# A nanobody on the helical face of an acylphosphatase

The binder covered a mostly helical face of acylphosphatase from Nitrososphaeria. One helix ran through the site, with acidic side chains near its start and tryptophan, lysine and valine toward its end, where it led into a proline-rich loop. A neighbouring helix added a tyrosine.

Target sequence: MNDLDWNKDGQIKVRVHIIVKGKVQGVYFRQNAQRVCNGYGVTGWVRNMEDGSVETILEGDKNSVEDAISWFKVGPPSAHVEKIELRYDRYSGEFQDFKINY

Starting nanobody (VHH): EVQLVESGGGLVQAGGSLRLFCAASGFTLSNYLAAWLRQAPGKRREWVALIFRFGGTNYADSVKDRFTISRDNAKNTVSLQMNSLKPEDTAIYFCARISATSGPLWGQGTQVTVSS

All structures were predictions, and each effect on binding was computed from the modelled interface, not measured. Residues are numbered sequentially along each chain, not by an antibody scheme. Every step mutated the parent, the best nanobody up to that point, and was compared with it.

At the start, the binder's CDR2 lay against target Tyr40, Asn63, Asp67 and Trp71, while CDR1 met Ser70 and CDR3 followed the helix from Glu66 to Val74. In the binder's framework, Trp47 covered target Val74, Pro76 and Pro77 and hydrogen-bonded to the Gly75 backbone. Binder Ala60 also touched Pro77, and binder Arg44 hydrogen-bonded to target His80.

## The loops along the central helix

The first step changed Leu33 to Asn in CDR1, where the leucine had rested against target Ser70. Predicted binding was reduced, and the variant could not be placed reliably on the target. A short polar amide was probably a poor substitute for a hydrophobic side chain here.

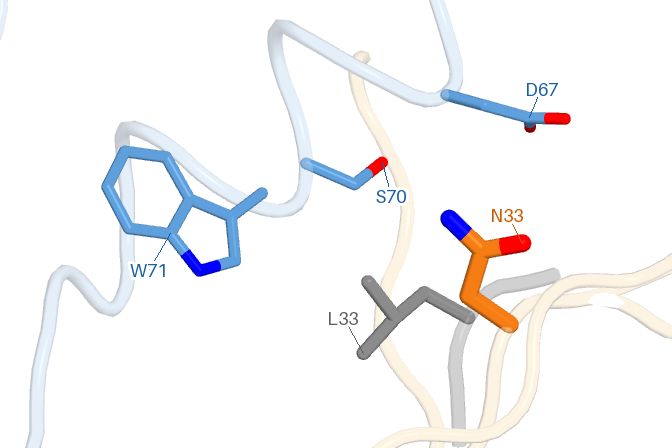
Leu33 to Asn near target Asp67, Ser70 and Trp71, with the old side chain gray, the new one orange and target residues blue. Only one of the repeated predictions is pictured each time, with dashes for its possible hydrogen bonds; the text follows the consensus of the predictions, so the two can differ.

Ala100 to Ile altered a CDR3 residue that touched target Glu66 and Ile69 and used its backbone to hydrogen-bond with Ser70 and Lys73. This variant underperformed in silico, with no dependable binding mode. With the backbone so near the helix, there may have been too little room for a branched side chain.

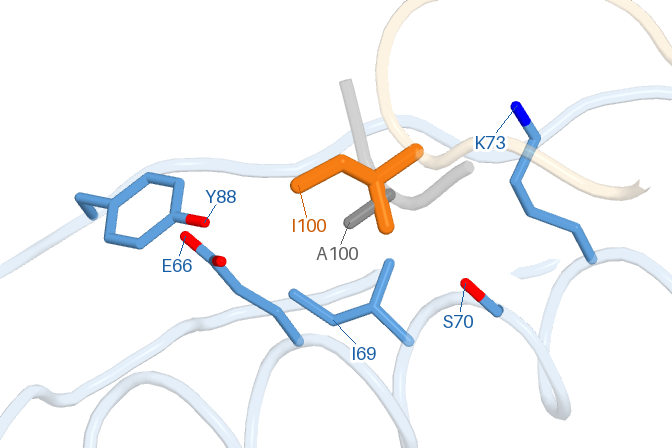
Ala100 to Ile beside target Glu66, Ile69, Ser70 and Lys73.

Asn58 to Ser was paired with Ser99 to Ile. Asn58, in CDR2, had grazed target Trp71, and Ser99, in CDR3, had made a backbone hydrogen bond to Lys73. The pair was predicted to be deleterious. The modelled complex was uncertain, and although isoleucine might have crowded CDR3, neither mutation could be singled out.

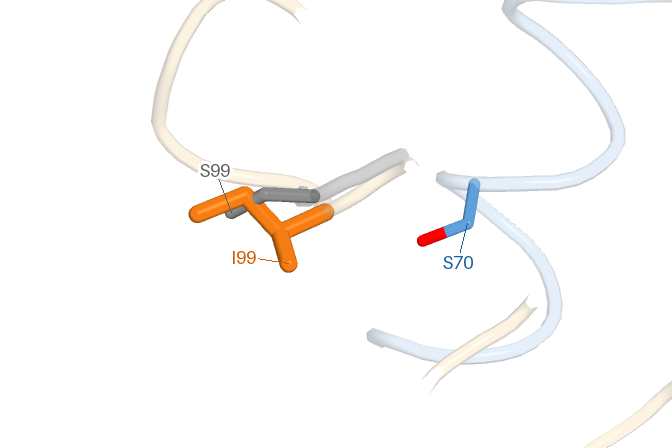
Ser99 to Ile with target Ser70.

Arg53 to Phe came with Thr101 to Phe. The arginine, in CDR2, had lain against target Asn63 and formed a salt bridge with Asp67, while the threonine only brushed Lys73. Predicted binding was reduced, and no convincing arrangement emerged. Phenylalanine cannot pair with a carboxylate, a plausible cost, but the added bulk in CDR3 could also have mattered.

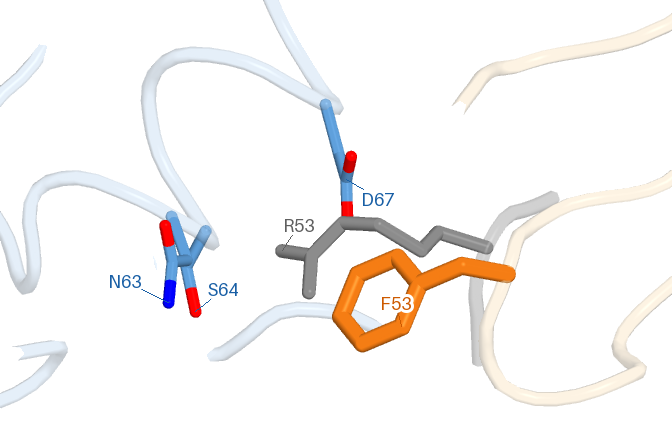
Arg53 to Phe, laid onto the parent's pose, near target Asn63, Ser64 and Asp67.

Leu33 to Ile revisited the contact with target Ser70. The mutation was predicted to be deleterious and left the binder's placement in doubt. Isoleucine matches leucine in size and hydrophobicity but branches nearer the backbone, which suggested that shape mattered here.

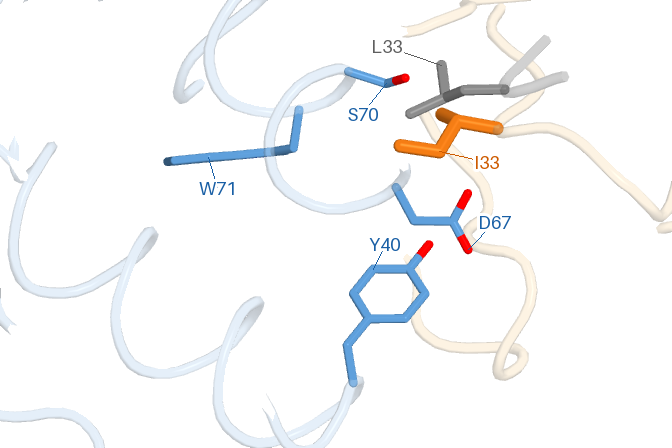
Leu33 to Ile among target Tyr40, Asp67, Ser70 and Trp71.

Leu33 to Met replaced the same leucine beside target Ser70. The variant outperformed the parent in silico and took its place. Methionine kept the Ser70 contact and extended to target Trp71 and Val74, although binder Arg53 no longer leaned on Asn63. A flexible, unbranched chain could probably reach hydrophobic surface that leucine, isoleucine and asparagine could not.

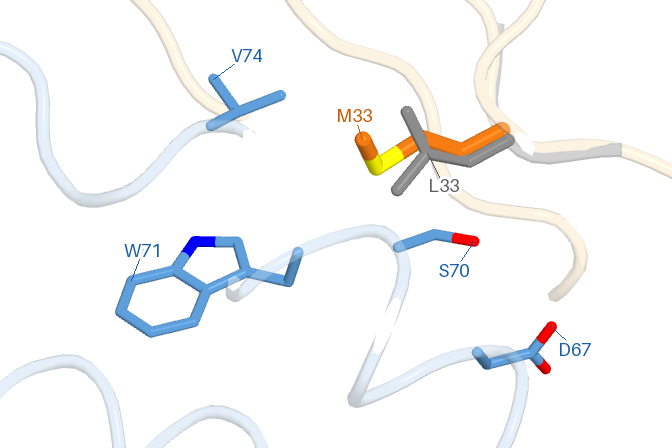
Leu33 to Met with target Asp67, Ser70, Trp71 and Val74.

## CDR1 and CDR2 around Tyr40 and Asp67

Asn31 to Asp and Phe54 to Arg were made together. Asn31 had no consistent partner, and Phe54 lay against target Tyr40 in this parent. Predicted binding was improved, and both mutations were carried forward.

Binder Asp31 touched target Trp6. Arg54 retained Tyr40 while adding a hydrogen bond to Ser64 and a salt bridge with Asp67. Binder Arg53 gained a salt bridge with target Glu66 but lost its packing against Asp67, and binder Met33 lost touch with Val74. Arginine seemed well suited to a spot where an aromatic ring adjoined an acidic patch, though its share could not be separated from that of Asp31.

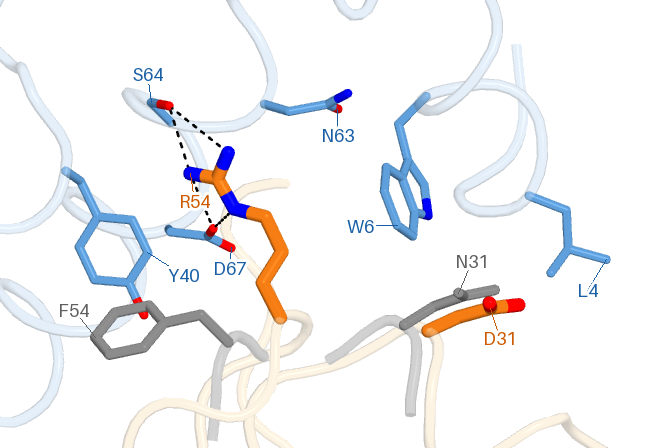
Phe54 to Arg and Asn31 to Asp, with target Trp6, Tyr40, Ser64 and Asp67.

Tyr32 to Lys accompanied Arg54 to Ser. Tyr32 made no regular target contact, whereas Arg54 engaged Tyr40, Ser64 and Asp67. Predicted binding was sharply reduced. Lys32 found no partner, and Ser54 only skimmed Tyr40 and Asp67. Losing the arginine's reach and charge was the likeliest cause, but Lys32 may have contributed.

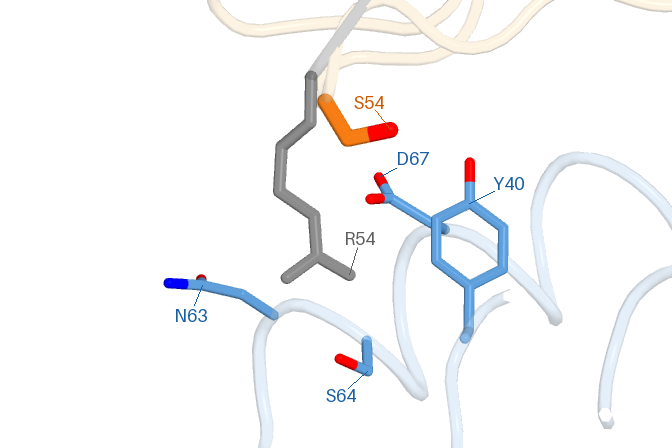
Arg54 to Ser near target Tyr40, Asn63, Ser64 and Asp67.

Ser30 to Gly removed a CDR1 side chain that had no lasting contact with the target. It was predicted to be neutral, so the parent stayed. Glycine also lacked a partner, and a new contact between binder Leu50 and target Val74 brought no evident benefit.

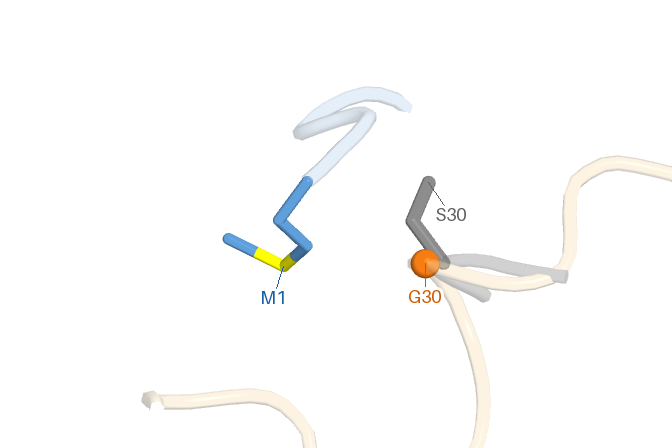
Ser30 to Gly with target Met1.

Gly56 to Tyr was combined with Thr101 to Pro. The glycine had been just within reach of target Tyr40, and the threonine of Lys73. The variant underperformed badly in silico and had no trustworthy docked position. A large ring might have crowded the CDR2 turn, or proline might have distorted CDR3; the step could not distinguish these.

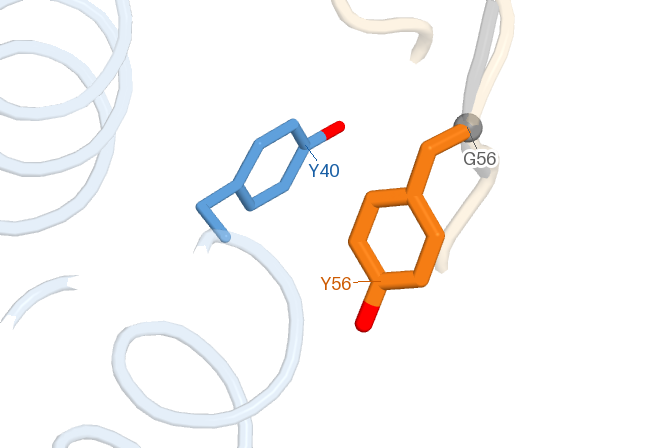
Gly56 to Tyr, superimposed on the parent's pose, beside target Tyr40.

Tyr32 to Trp enlarged a CDR1 ring that did not consistently meet the target. Predicted binding was reduced. Tryptophan made no stable contact either, so the contacts offered no explanation. Tyrosine may have helped support the binder's own loops, a role that lysine could also have disturbed.

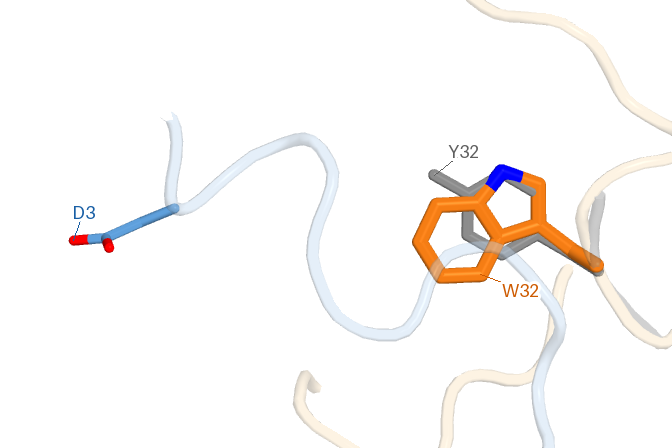
Tyr32 to Trp with target Asp3.

Phe52 to Thr and Arg53 to Tyr changed adjacent CDR2 residues. Phe52 had nestled against target Val36, Tyr40, Asp67 and Trp71. Arg53 had touched Trp6, hydrogen-bonded to the Asn63 backbone and formed salt bridges with Glu66 and Asp67. The combination was predicted to be strongly deleterious, and no reliable complex was obtained. Removing a well-packed ring and a complementary charge together probably undermined the loop's hold, in unknown proportions.

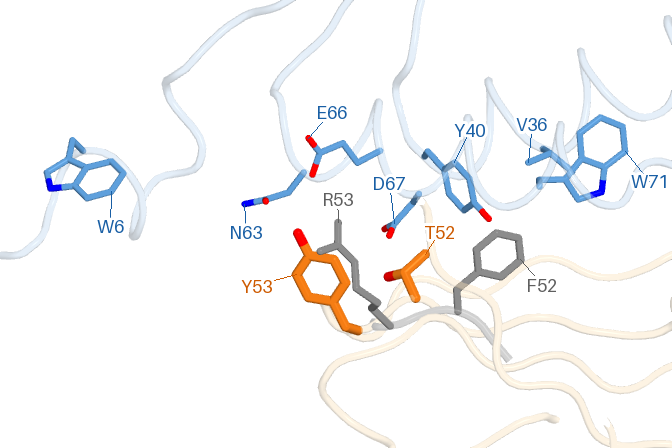
Phe52 to Thr and Arg53 to Tyr among target Val36, Tyr40, Asn63, Glu66, Asp67 and Trp71.

Met33 to Leu restored the starting residue in a parent whose methionine was modelled against target Ser70. The reversion underperformed in silico. Leucine touched Ser70 too, and binder Ile98 gained a contact with Lys73, so the contacts did not account for the loss. The result nevertheless agreed with the earlier preference for methionine.

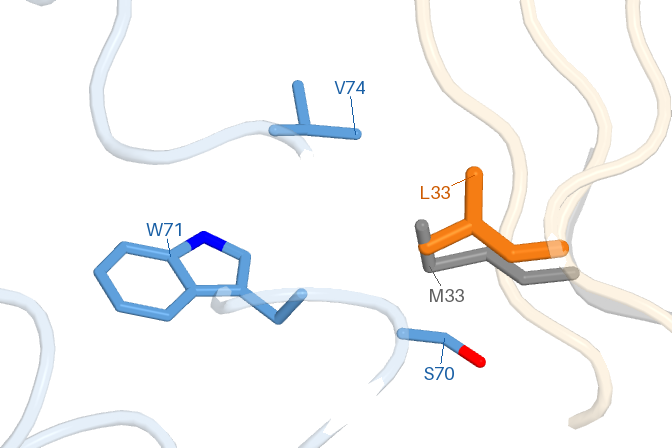
Met33 to Leu near target Ser70, Trp71 and Val74.

## CDR3 and CDR2 from Asn63 to Val74

Gly103 to Pro and Pro104 to Ile changed CDR3 residues that had no persistent target contacts. Predicted binding was greatly improved, and this variant became the parent.

Pro103 stayed clear of the target, and Ile104 only grazed Lys73. Binder Leu50 now met target Val74 and binder Ile98 met Lys73, while binder Ala100 lost its backbone hydrogen bond to Lys73. These modest shifts hardly explained so large a gain. Replacing a flexible glycine and moving the proline may have steadied the loop, but neither mutation was tested alone.

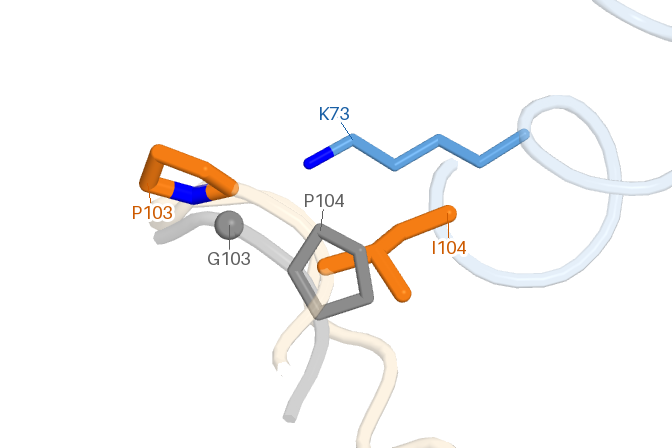
Gly103 to Pro and Pro104 to Ile with target Lys73.

Arg53 to Gly removed the side chain of a residue that hydrogen-bonded to the target's Asn63 backbone and formed a salt bridge with Asp67. On its own, this mutation was predicted to be highly deleterious. Glycine held no contact, and small gains by binder Met33, Arg54 and Ala100 did not compensate. The acidic patch evidently favored a long, positive side chain, consistent with the paired variants carrying phenylalanine or tyrosine here.

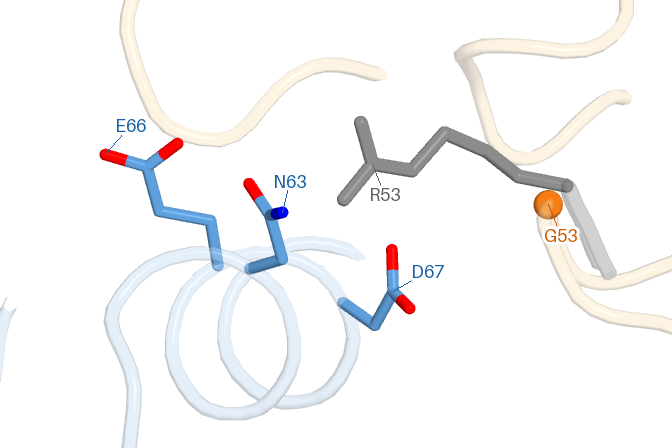
Arg53 to Gly opposite target Asn63, Glu66 and Asp67.

Leu50 to Gly truncated a CDR2 residue resting on target Val74. The variant underperformed by a wide margin in silico. Besides losing that contact, the binder lost Met33's contact with target Trp71, along with Trp47's packing against Pro76 and its hydrogen bond to the Gly75 backbone. Leucine probably filled space that kept its neighbours seated on the target.

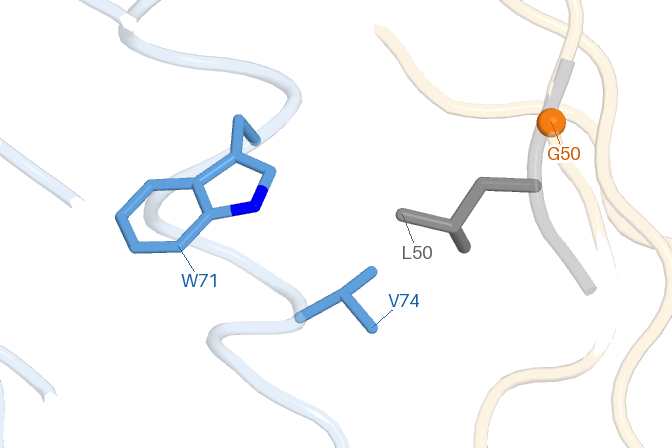
Leu50 to Gly near target Trp71 and Val74.

## The edges of the site

Thr28 to Ile changed a CDR1 position that lay away from the target. Predicted binding was essentially unchanged, and threonine was retained. Isoleucine made no contact either, so its extra hydrophobic surface presumably had nothing to cover.

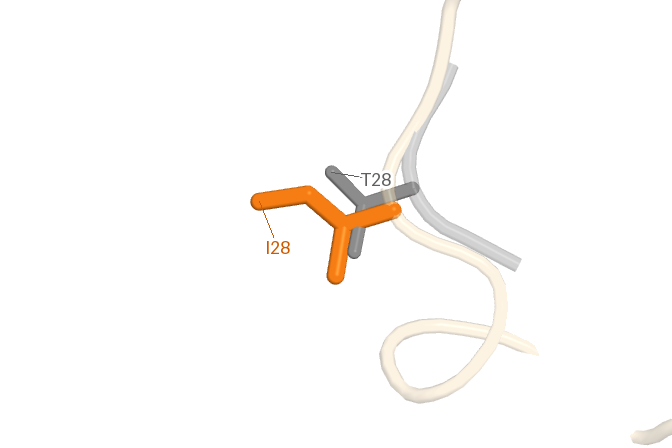
Thr28 to Ile, with no target residue near enough to be drawn.

Ala100 to Pro altered the residue touching target Glu66 and Ile69, whose backbone hydrogen-bonded to Ser70. The mutation was predicted to be neutral and was not kept. Proline preserved the packing but lost the hydrogen bond, as expected for a residue without an amide hydrogen. Its compact ring apparently fitted where isoleucine had not, and its rigidity may have offset the loss.

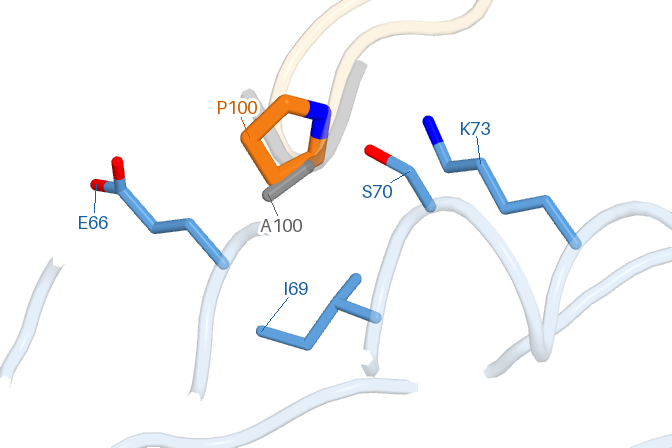
Ala100 to Pro beside target Glu66, Ile69, Ser70 and Lys73.

Asn58 to Leu replaced a polar CDR2 residue in glancing contact with target Trp71. Predicted binding was improved, and leucine was adopted. It lightly touched both Val36 and Trp71. A nonpolar side chain probably suited this hydrophobic edge better than asparagine, or the serine tried earlier in a pair, although such faint contacts gave only a partial explanation.

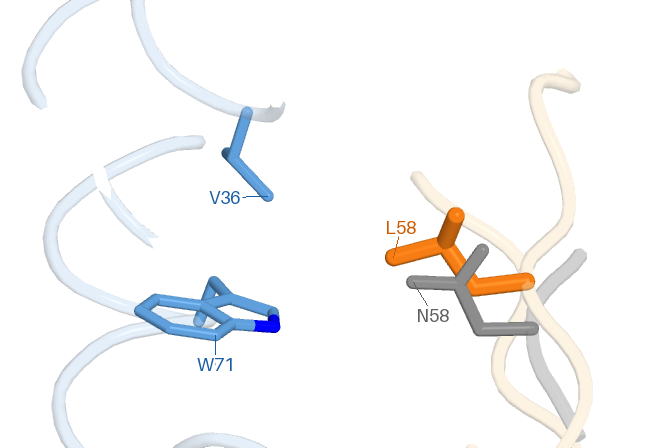
Asn58 to Leu with target Val36 and Trp71.

## The assembled interface

The best design overall carried Asn31 to Asp, Leu33 to Met, Phe54 to Arg, Asn58 to Leu, Gly103 to Pro and Pro104 to Ile. It far outperformed the starting nanobody in silico, and its interface was predicted with confidence.

Final nanobody: EVQLVESGGGLVQAGGSLRLFCAASGFTLSDYMAAWLRQAPGKRREWVALIFRRGGTLYADSVKDRFTISRDNAKNTVSLQMNSLKPEDTAIYFCARISATSPILWGQGTQVTVSS

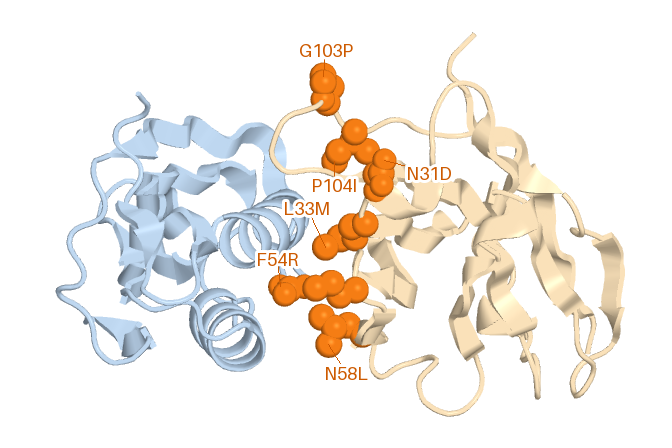
The whole final complex, with the target pale blue, the binder pale orange and side chains that differ from the start as orange spheres.

## What this target wants from a binder

At the acidic start of the helix, the predictions favored long, positive side chains. Binder Arg53 paired with target Glu66 and Asp67, and Arg54 linked Tyr40, Ser64 and Asp67. The evidence was most direct for Arg53, since position 54 was only changed alongside other mutations.

Around target Trp71 and Val74, they favored well-fitted hydrophobic residues: unbranched methionine at binder position 33 and leucine at 50 and 58. Binder Phe52 covered target Tyr40 and Trp71, while Trp47 and Ala60 met the proline-rich loop, although none of these was mutated alone.

Along target Glu66 to Lys73, the models favored a close-lying CDR3, with Ile98 packed against the helix, backbone hydrogen bonds from Ser99, Ala100 and Ser102, and a compact alanine or proline at 100. The binder's Pro103 and Ile104 were favored as a pair, possibly for loop shape.

The predictions argued against removing the CDR2 arginines, hollowing out binder position 50, placing a branched or polar residue at 33, or putting isoleucine at 100. Binder positions 28 and 30 tolerated the mutations tried, but Tyr32 was best left alone despite making no regular contact with the target.